# Side-chain substitutions in a minibinder against Malassezia Elongin-A

The target is Elongin-A from Malassezia, and the sequence used may represent a single domain.

Target sequence: MCRRALYDVGDMPYRVAAPLLQQCRPDQLRMIEDASPHLLEYSDELWHRACLRDFSELRKLHEDGTLPTPSSWRDLYRVRA

Starting minibinder, 76 residues: PDFRLEPVPEKDSFRVVDENGNETNPPGGEVIEISAELFDIYLLAAARYFIEVEGDESFRSRYDRVLARYRARQAQ

Folding the sequences together gives this model.
């Protein structure tokens, strides 16, 4: 069950929200971003970390230096999940 | 509740502390399921910081709303 009011950080700046966001599972992170879209400008770095954490093929490409930088790590996570 | 944000300048980050100075947010690095209570604690600390340190009164209504939600949960 989605509890959007629970995940609404309002207009909290990313630099203040980031310690909380860094600890979130991807499904919780997405819910927070959906409720507080101003975070999207800055939060893609968290999706970068999640991609490398959760998808071994991406991690191998990164280690080999052959992983192209996607325009959105958030979208790449969604496609690979 | 007396939760506040403390800057962690070397990490360009923040942590949440209680009235005794004990850190109450989860440790860095490990992904966990954030509980409703932990989420509200962070929201209260952040809103207080912006009201009291930054002087940003736009956070006052959110502080009050989250505080009411937090207190209601504690009474259960």
């Amino acid at each position: 069950m989605c509890r959007r009011a629970l995940y609404d950080v309002g207009d909290m700046p990313y630099r203040v929200a980031a310690p909380l966001l860094q600890q979130c599972r991807p499904d919780q992170l997405r819910m927070i971003e959906d409720a507080s879209p101003h975070l999207l400008e800055y939060s893609d770095e968290l999706w970068h970390r999640a991609c490398l954490r959760d998808f071994s093929e991406l991690r191998k490409l990164h280690e080999d230096g052959t992983l192209p930088t996607p325009s959105s790590w958030r979208d790449l996570y969604r496609v690979r999940a | 509740p007396d939760f506040r944000l403390e800057p962690v300048p070397e990490k360009d980050s923040f942590r949440v502390v209680d009235e005794n100075g004990n850190e109450t947010n989860p440790p860095g690095g490990e992904v966990i399921e954030i509980s409703a209570e932990l989420f509200d604690i962070y929201l209260l600390a952040a809103a207080r910081y912006f009201i009291e340190v930054e002087g940003d009164e736009s956070f006052r209504s959110r502080y009050d709303r989250v505080l009411a939600r937090y207190r209601a949960r504690q009474a259960q």

The site on the target combines a largely nonpolar surface, including Leu6, Val9, Met12, Val16, Pro19 and Leu20, with a more polar region around Gln23, Arg25 and Gln28. The starting binder covers the former mainly with its first helix and runs a loop along the latter.

All structures and binding effects here are computed estimates that await experimental confirmation. Each round modifies the running best, initially the starting design, and is judged against it. Residues belong to the binder unless identified as the target's.

## Round 1: Pro26→Leu

Loop residue Pro26 rests against target Gln23. Relative to the running best, Pro26→Leu is predicted to make the interaction much weaker. No reliable bound arrangement emerges, possibly because the proline ring helps shape this loop. The starting design is retained.

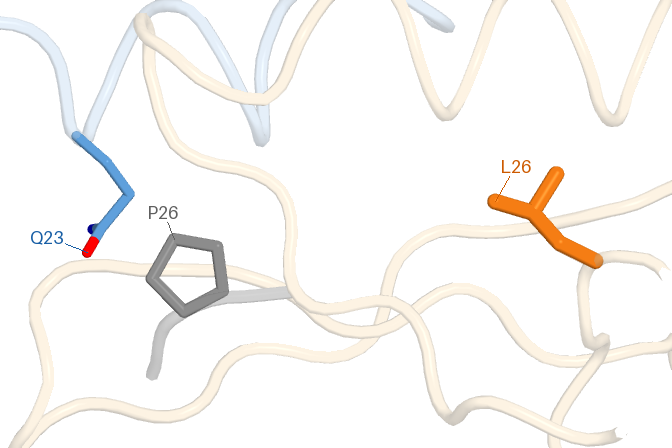
Pro26→Leu near target Gln23, with the variant overlaid on the earlier pose (old side chain gray, new orange, target residues blue). Dashes in these pictures mark polar contacts in a single prediction; the discussion ignores those that don't recur across predictions.

## Round 2: Pro27→Ser, Ile32→His and Tyr42→Met

Loop residues Pro27 and Ile32 hydrogen-bond through their backbones to target Gln23. Tyr42, in the first helix, bonds to the backbone of target Val16 and touches target Pro19 and Leu20. Together, the three substitutions reduce predicted target engagement and are dropped.

Ser27 still bonds to target Gln23, but His32 loses its backbone bond and Met42 keeps only the contact with target Leu20. The lost hydrogen bonds may outweigh packing gained elsewhere, although no single substitution can be blamed.

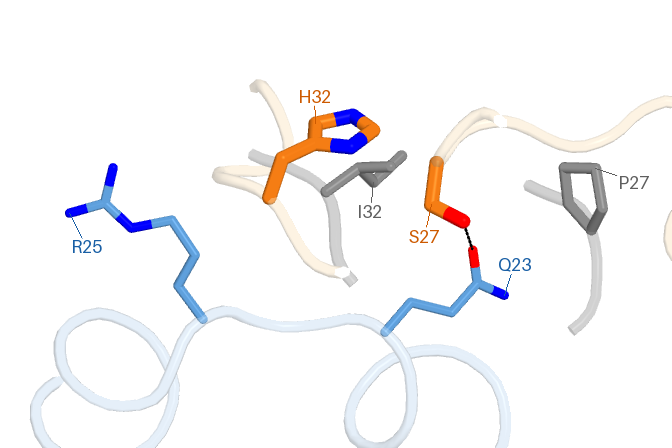
Ile32→His and Pro27→Ser with target Gln23 and Arg25.

## Round 3: Ala46→Leu

Ala46, in the first helix, sits against target Met12. In the model, the Ala46→Leu mutant looks like a large step backward. It cannot be placed on the target with confidence, suggesting that leucine is too bulky for a space that accommodates a methyl group. Alanine stays.

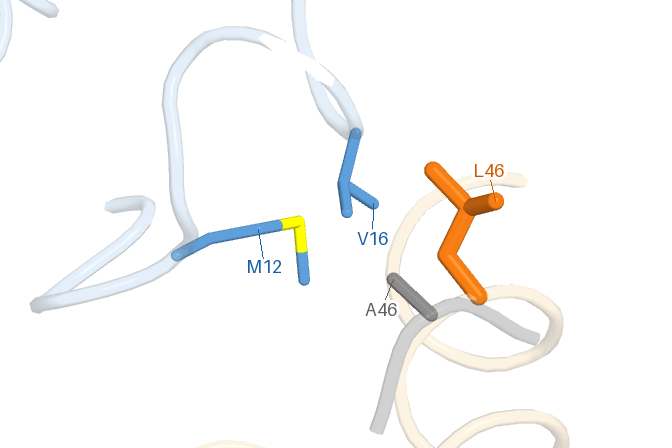
Ala46→Leu with target Met12 and Val16.

## Round 4: Asn25→Phe

Loop residue Asn25 has no consistent contact with the target. Relative to the running best, Asn25→Phe makes the computed interaction much stronger.

Phe25 lies against target Pro19, Leu20 and Gln23, and Pro26 gains a backbone hydrogen bond to that glutamine. The aromatic ring probably buries nonpolar surface that asparagine leaves unused. This variant becomes the running best.

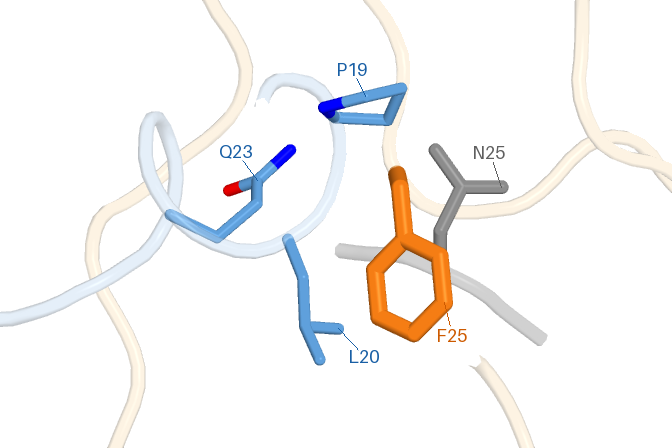
Asn25→Phe with target Pro19, Leu20 and Gln23, the earlier binder overlaid on the new pose.

## Round 5: Pro26→Ser

Pro26 now bonds through its backbone to target Gln23. Pro26→Ser sharply reduces predicted target engagement and is set aside. Serine keeps the same bond, so the contacts do not explain the loss. Greater loop flexibility is one possibility.

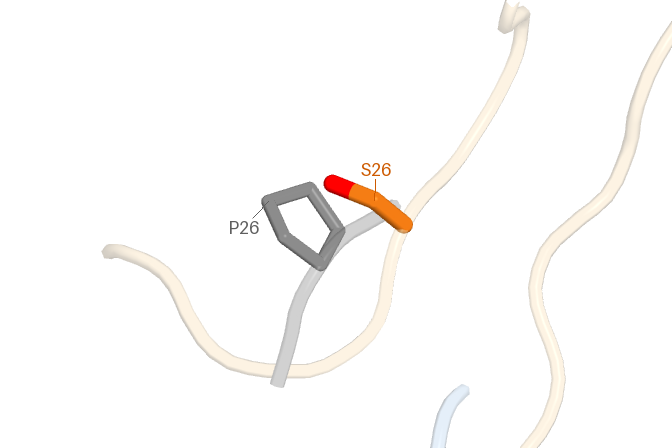
Pro26→Ser, with the earlier binder overlaid on the new pose and no target residue near enough to show.

## Round 6: Glu30→Asp

Glu30, in the same loop, only grazes target Gln23. The Glu30→Asp mutant looks like a step backward in predicted binding. Aspartate retains both the negative charge and the marginal contact, leaving no evident cause at the interface. The running best is unchanged.

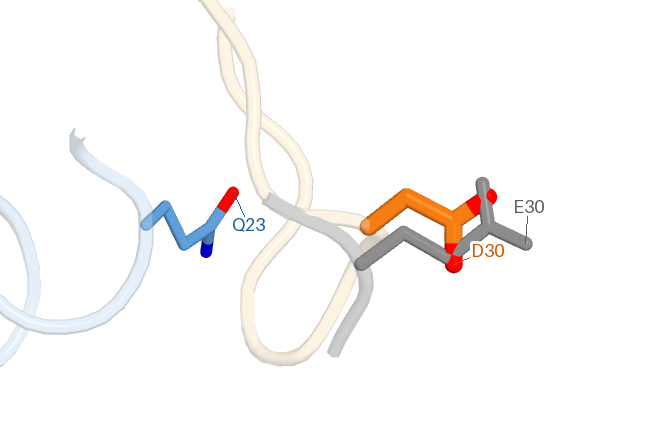
Glu30→Asp with target Gln23.

## Round 7: Phe39→Met

Phe39, in the first helix, nestles among target Asp8, Val9, Leu20 and Ile32. Compared with the running best, Phe39→Met is expected to weaken the interaction greatly. No dependable complex is obtained. Methionine is also hydrophobic, but its flexible chain probably cannot fill this space as a broad, rigid ring does. Phe39 is kept.

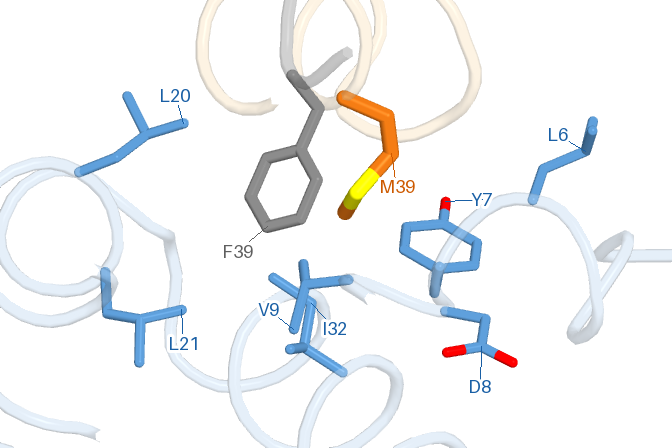
Phe39→Met amid target residues including Leu6, Tyr7, Val9, Leu20 and Ile32.

## Round 8: Ile32→Thr

The binder's Ile32 forms a backbone-to-backbone hydrogen bond with target Gln23. The effect of Ile32→Thr on modelled engagement is a large reduction, and the binder's placement becomes uncertain. Because the bond does not involve the side chain, the cause may be indirect, through loop conformation. The variant is not adopted.

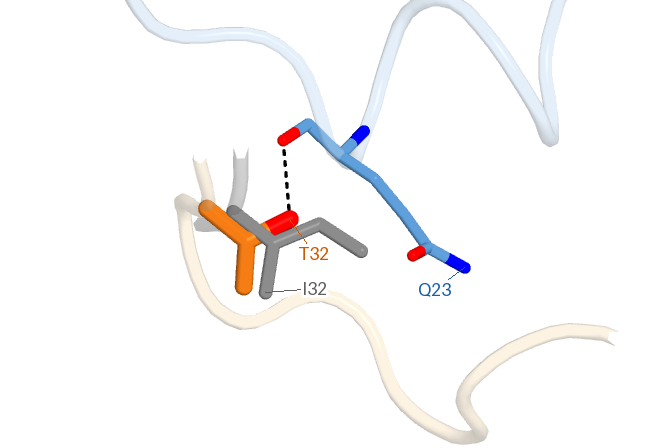
Binder Ile32→Thr with target Gln23.

## Round 9: Pro26→Ser, Glu30→Asp and Ile32→Thr

These three loop substitutions now come together. Pro26 and Ile32 make backbone bonds to target Gln23, while Glu30 only brushes it. The triple mutant looks like an improvement in predicted binding and becomes the running best, although each substitution is unfavorable alone.

Both backbone bonds persist, and Asp30 remains peripheral. Val31 gains contact with target Gln23, while Tyr42 loses contact with target Pro19. These small shifts do not readily explain the reversal. The substitutions may jointly settle the loop, and the gain belongs to the combination.

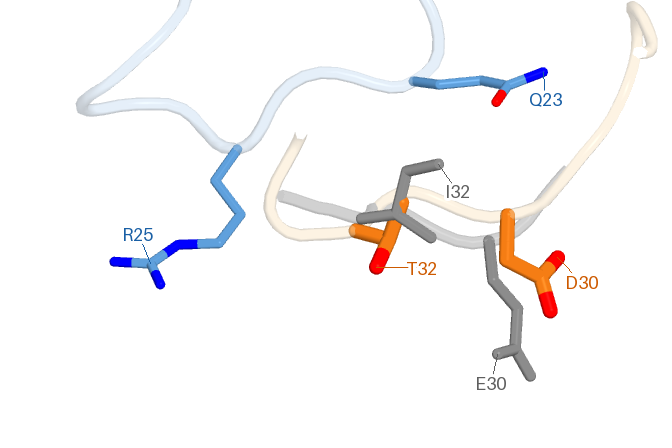
Ile32→Thr and Glu30→Asp with target Gln23 and Arg25.

## Round 10: Val31→Ala

Loop residue Val31 touches target Gln23, Arg25 and Arg53. Relative to the running best, Val31→Ala makes the predicted interaction weaker. Alanine scarcely reaches these residues, and Glu33 loses its salt bridge to target Arg25. Valine's extra methyl groups probably brace the loop against the long target side chains. Val31 is retained.

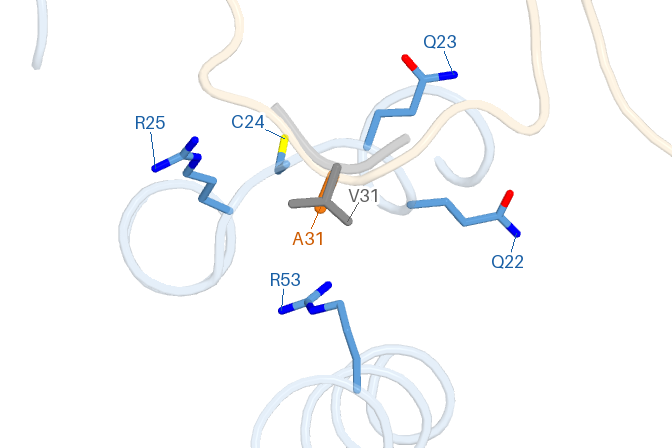
Val31→Ala with target Gln22, Gln23, Cys24, Arg25 and Arg53.

## Round 11: Tyr42→Leu

Tyr42 bonds to the backbone of target Val16 and leans on target Leu20. Computed engagement falls steeply with Tyr42→Leu, and no trustworthy binding geometry is found. Leucine, like methionine in round 2, lacks both the ring and the hydroxyl, so either or both may matter. Tyrosine stays.

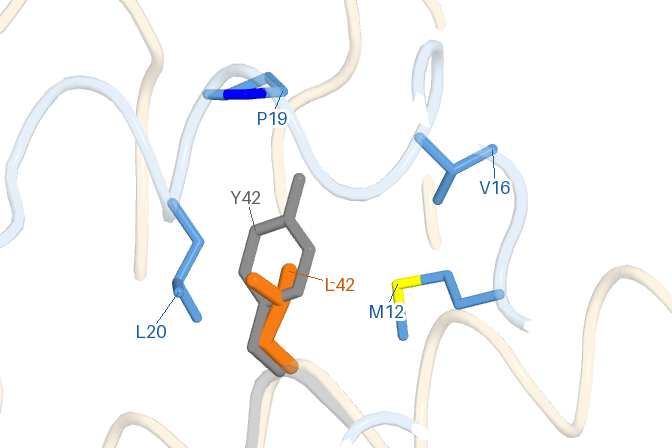
Tyr42→Leu with target Met12, Val16, Pro19 and Leu20.

## Round 12: Ala36→Asp

Ala36, early in the first helix, makes only glancing contact with target Leu6. In the prediction, the Ala36→Asp mutant looks about level with the running best. Aspartate finds no lasting partner, suggesting that its charge can remain in solvent at the interface edge. It is not carried forward.

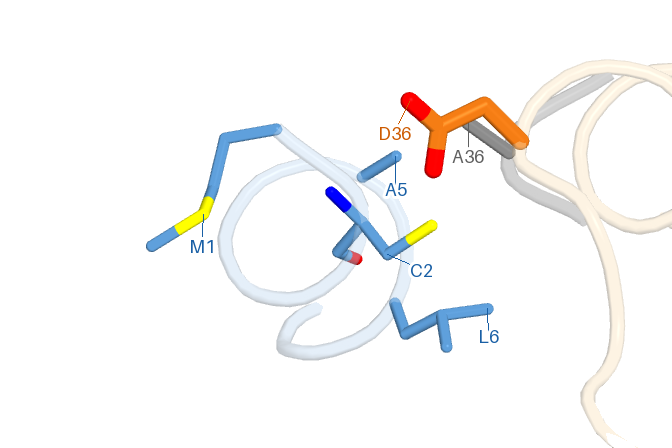
Ala36→Asp with target Met1, Cys2, Ala5 and Leu6.

## Round 13: Ala46→Phe

Ala46 still abuts target Met12. Relative to the running best, Ala46→Phe is predicted to make the interaction far weaker. As with leucine, the complex cannot be modelled reliably, consistent with too little room between the helix and the target. The substitution is discarded.

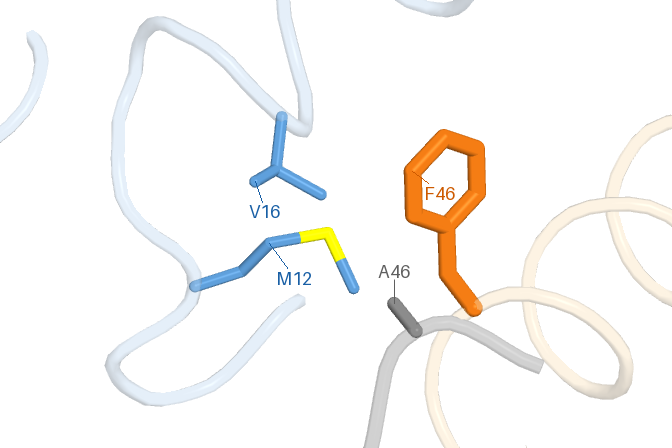
Ala46→Phe with target Met12 and Val16.

## Round 14: Phe14→Tyr

Phe14, on the second strand, contacts target Val16 and Pro19. With Phe14→Tyr, predicted engagement is comparable to that of the running best. Tyrosine preserves both contacts and adds a hydrogen bond to target Arg15, which may do little more than replace bonds to water. Phe14 remains.

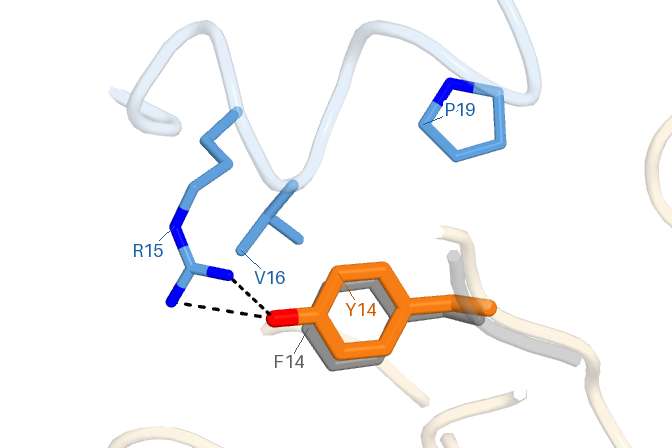
Phe14→Tyr with target Arg15, Val16 and Pro19.

## Round 15: Phe50→Leu

Phe50, in the first helix, covers target Pro13 and Val16. The Phe50→Leu mutant looks like an improvement in computed binding and becomes the running best.

Leucine keeps both contacts, and Arg62 in the second helix now reaches target Val9. The smaller hydrophobic side chain may let the helices seat more closely against the target.

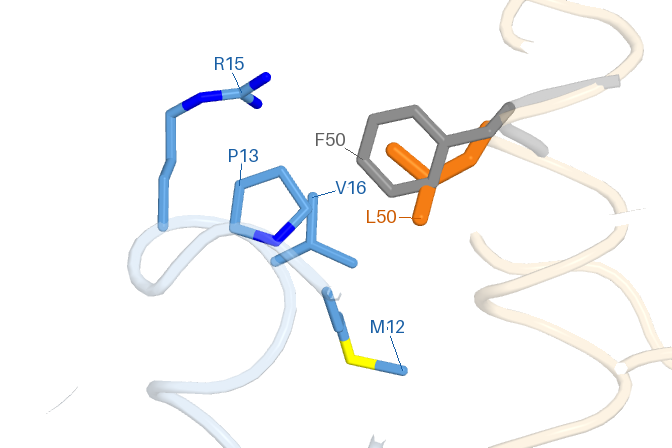
Phe50→Leu with target Met12, Pro13, Arg15 and Val16.

## Round 16: Leu50→Arg

Leu50 lies on target Pro13 and Val16. Against the running best, Leu50→Arg makes the modelled interaction much weaker, so leucine is kept.

Arginine retains only the contact with target Pro13. Although Arg69 gains a bond to the backbone of target Ala5, Val31 loses contact with target Arg25 and Arg53, and Thr32 loses its bond to target Gln23. A long, charged side chain probably suits this nonpolar patch poorly, with effects that spread to the loop.

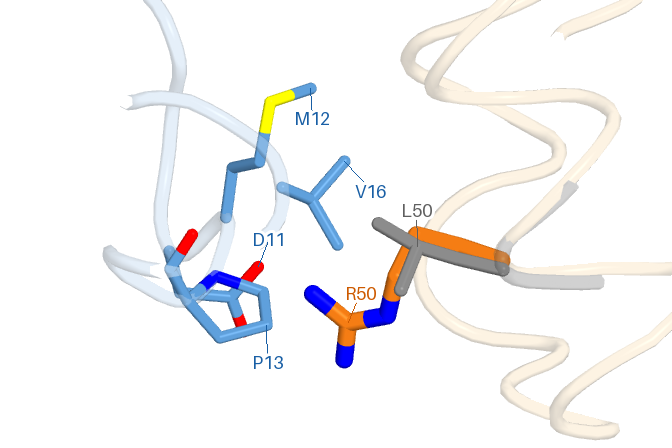
Leu50→Arg with target Asp11, Met12, Pro13 and Val16.

## Round 17: Ala46→Lys

The methyl group of Ala46 faces target Met12. Ala46→Lys greatly reduces predicted engagement and is not adopted.

The binder shifts, and lysine merely skims target Val16. Phe25 loses contact with target Leu20, while Ser26 loses its bond to target Gln23 and Val31 its packing there. All three replacements tried at position 46 are larger than alanine, so bulk is the likeliest shared problem.

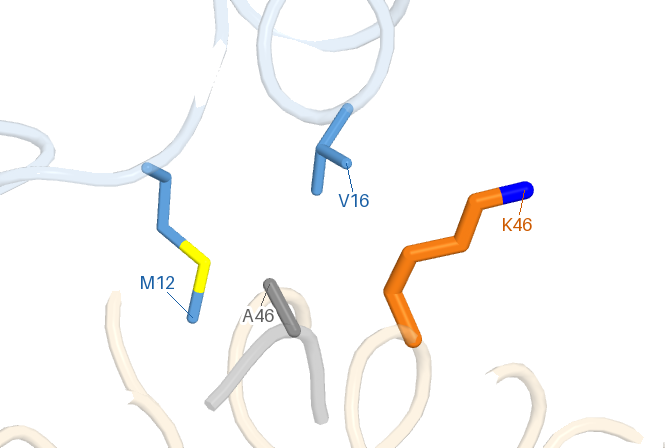
Ala46→Lys with target Met12 and Val16.

## The final design

The best design overall comes from round 15 and carries Asn25→Phe, Pro26→Ser, Glu30→Asp, Ile32→Thr and Phe50→Leu. It is predicted to bind far better than the starting design, with a confidently modelled interface.

Final sequence: PDFRLEPVPEKDSFRVVDENGNETFSPGGDVTEISAELFDIYLLAAARYLIEVEGDESFRSRYDRVLARYRARQAQ

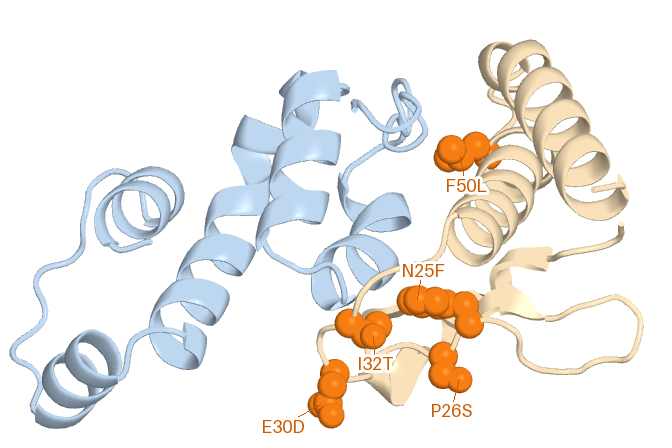
The final complex, with the target pale blue, the binder pale orange and side chains that differ from the start as orange spheres.

## What this target wants from a binder

The predictions favor hydrophobic side chains sized to each part of the site. Aromatic residues at positions 25, 39 and 42 surround target Leu20, with Tyr42 also bonding to the backbone of target Val16. Position 46 favors a small alanine against target Met12, and position 50 favors leucine over phenylalanine against target Pro13 and Val16.

In the polar region, the favored loop offers backbone hydrogen bonds from positions 26 and 32 to target Gln23, supported by Val31. Ser26, Asp30 and Thr32 help as a set. Ile34 adds packing and a backbone bond to target Gln28, while Glu54 and Arg62 form salt bridges with target Arg15 and Asp8, respectively, though no substitution tests these three positions.

A charge at peripheral position 36 or an extra hydroxyl at position 14 brings no computed gain. The predictions argue against enlarging Ala46, placing arginine at position 50, trimming Val31, removing the rings at positions 39 and 42, or introducing the three coupled loop substitutions singly.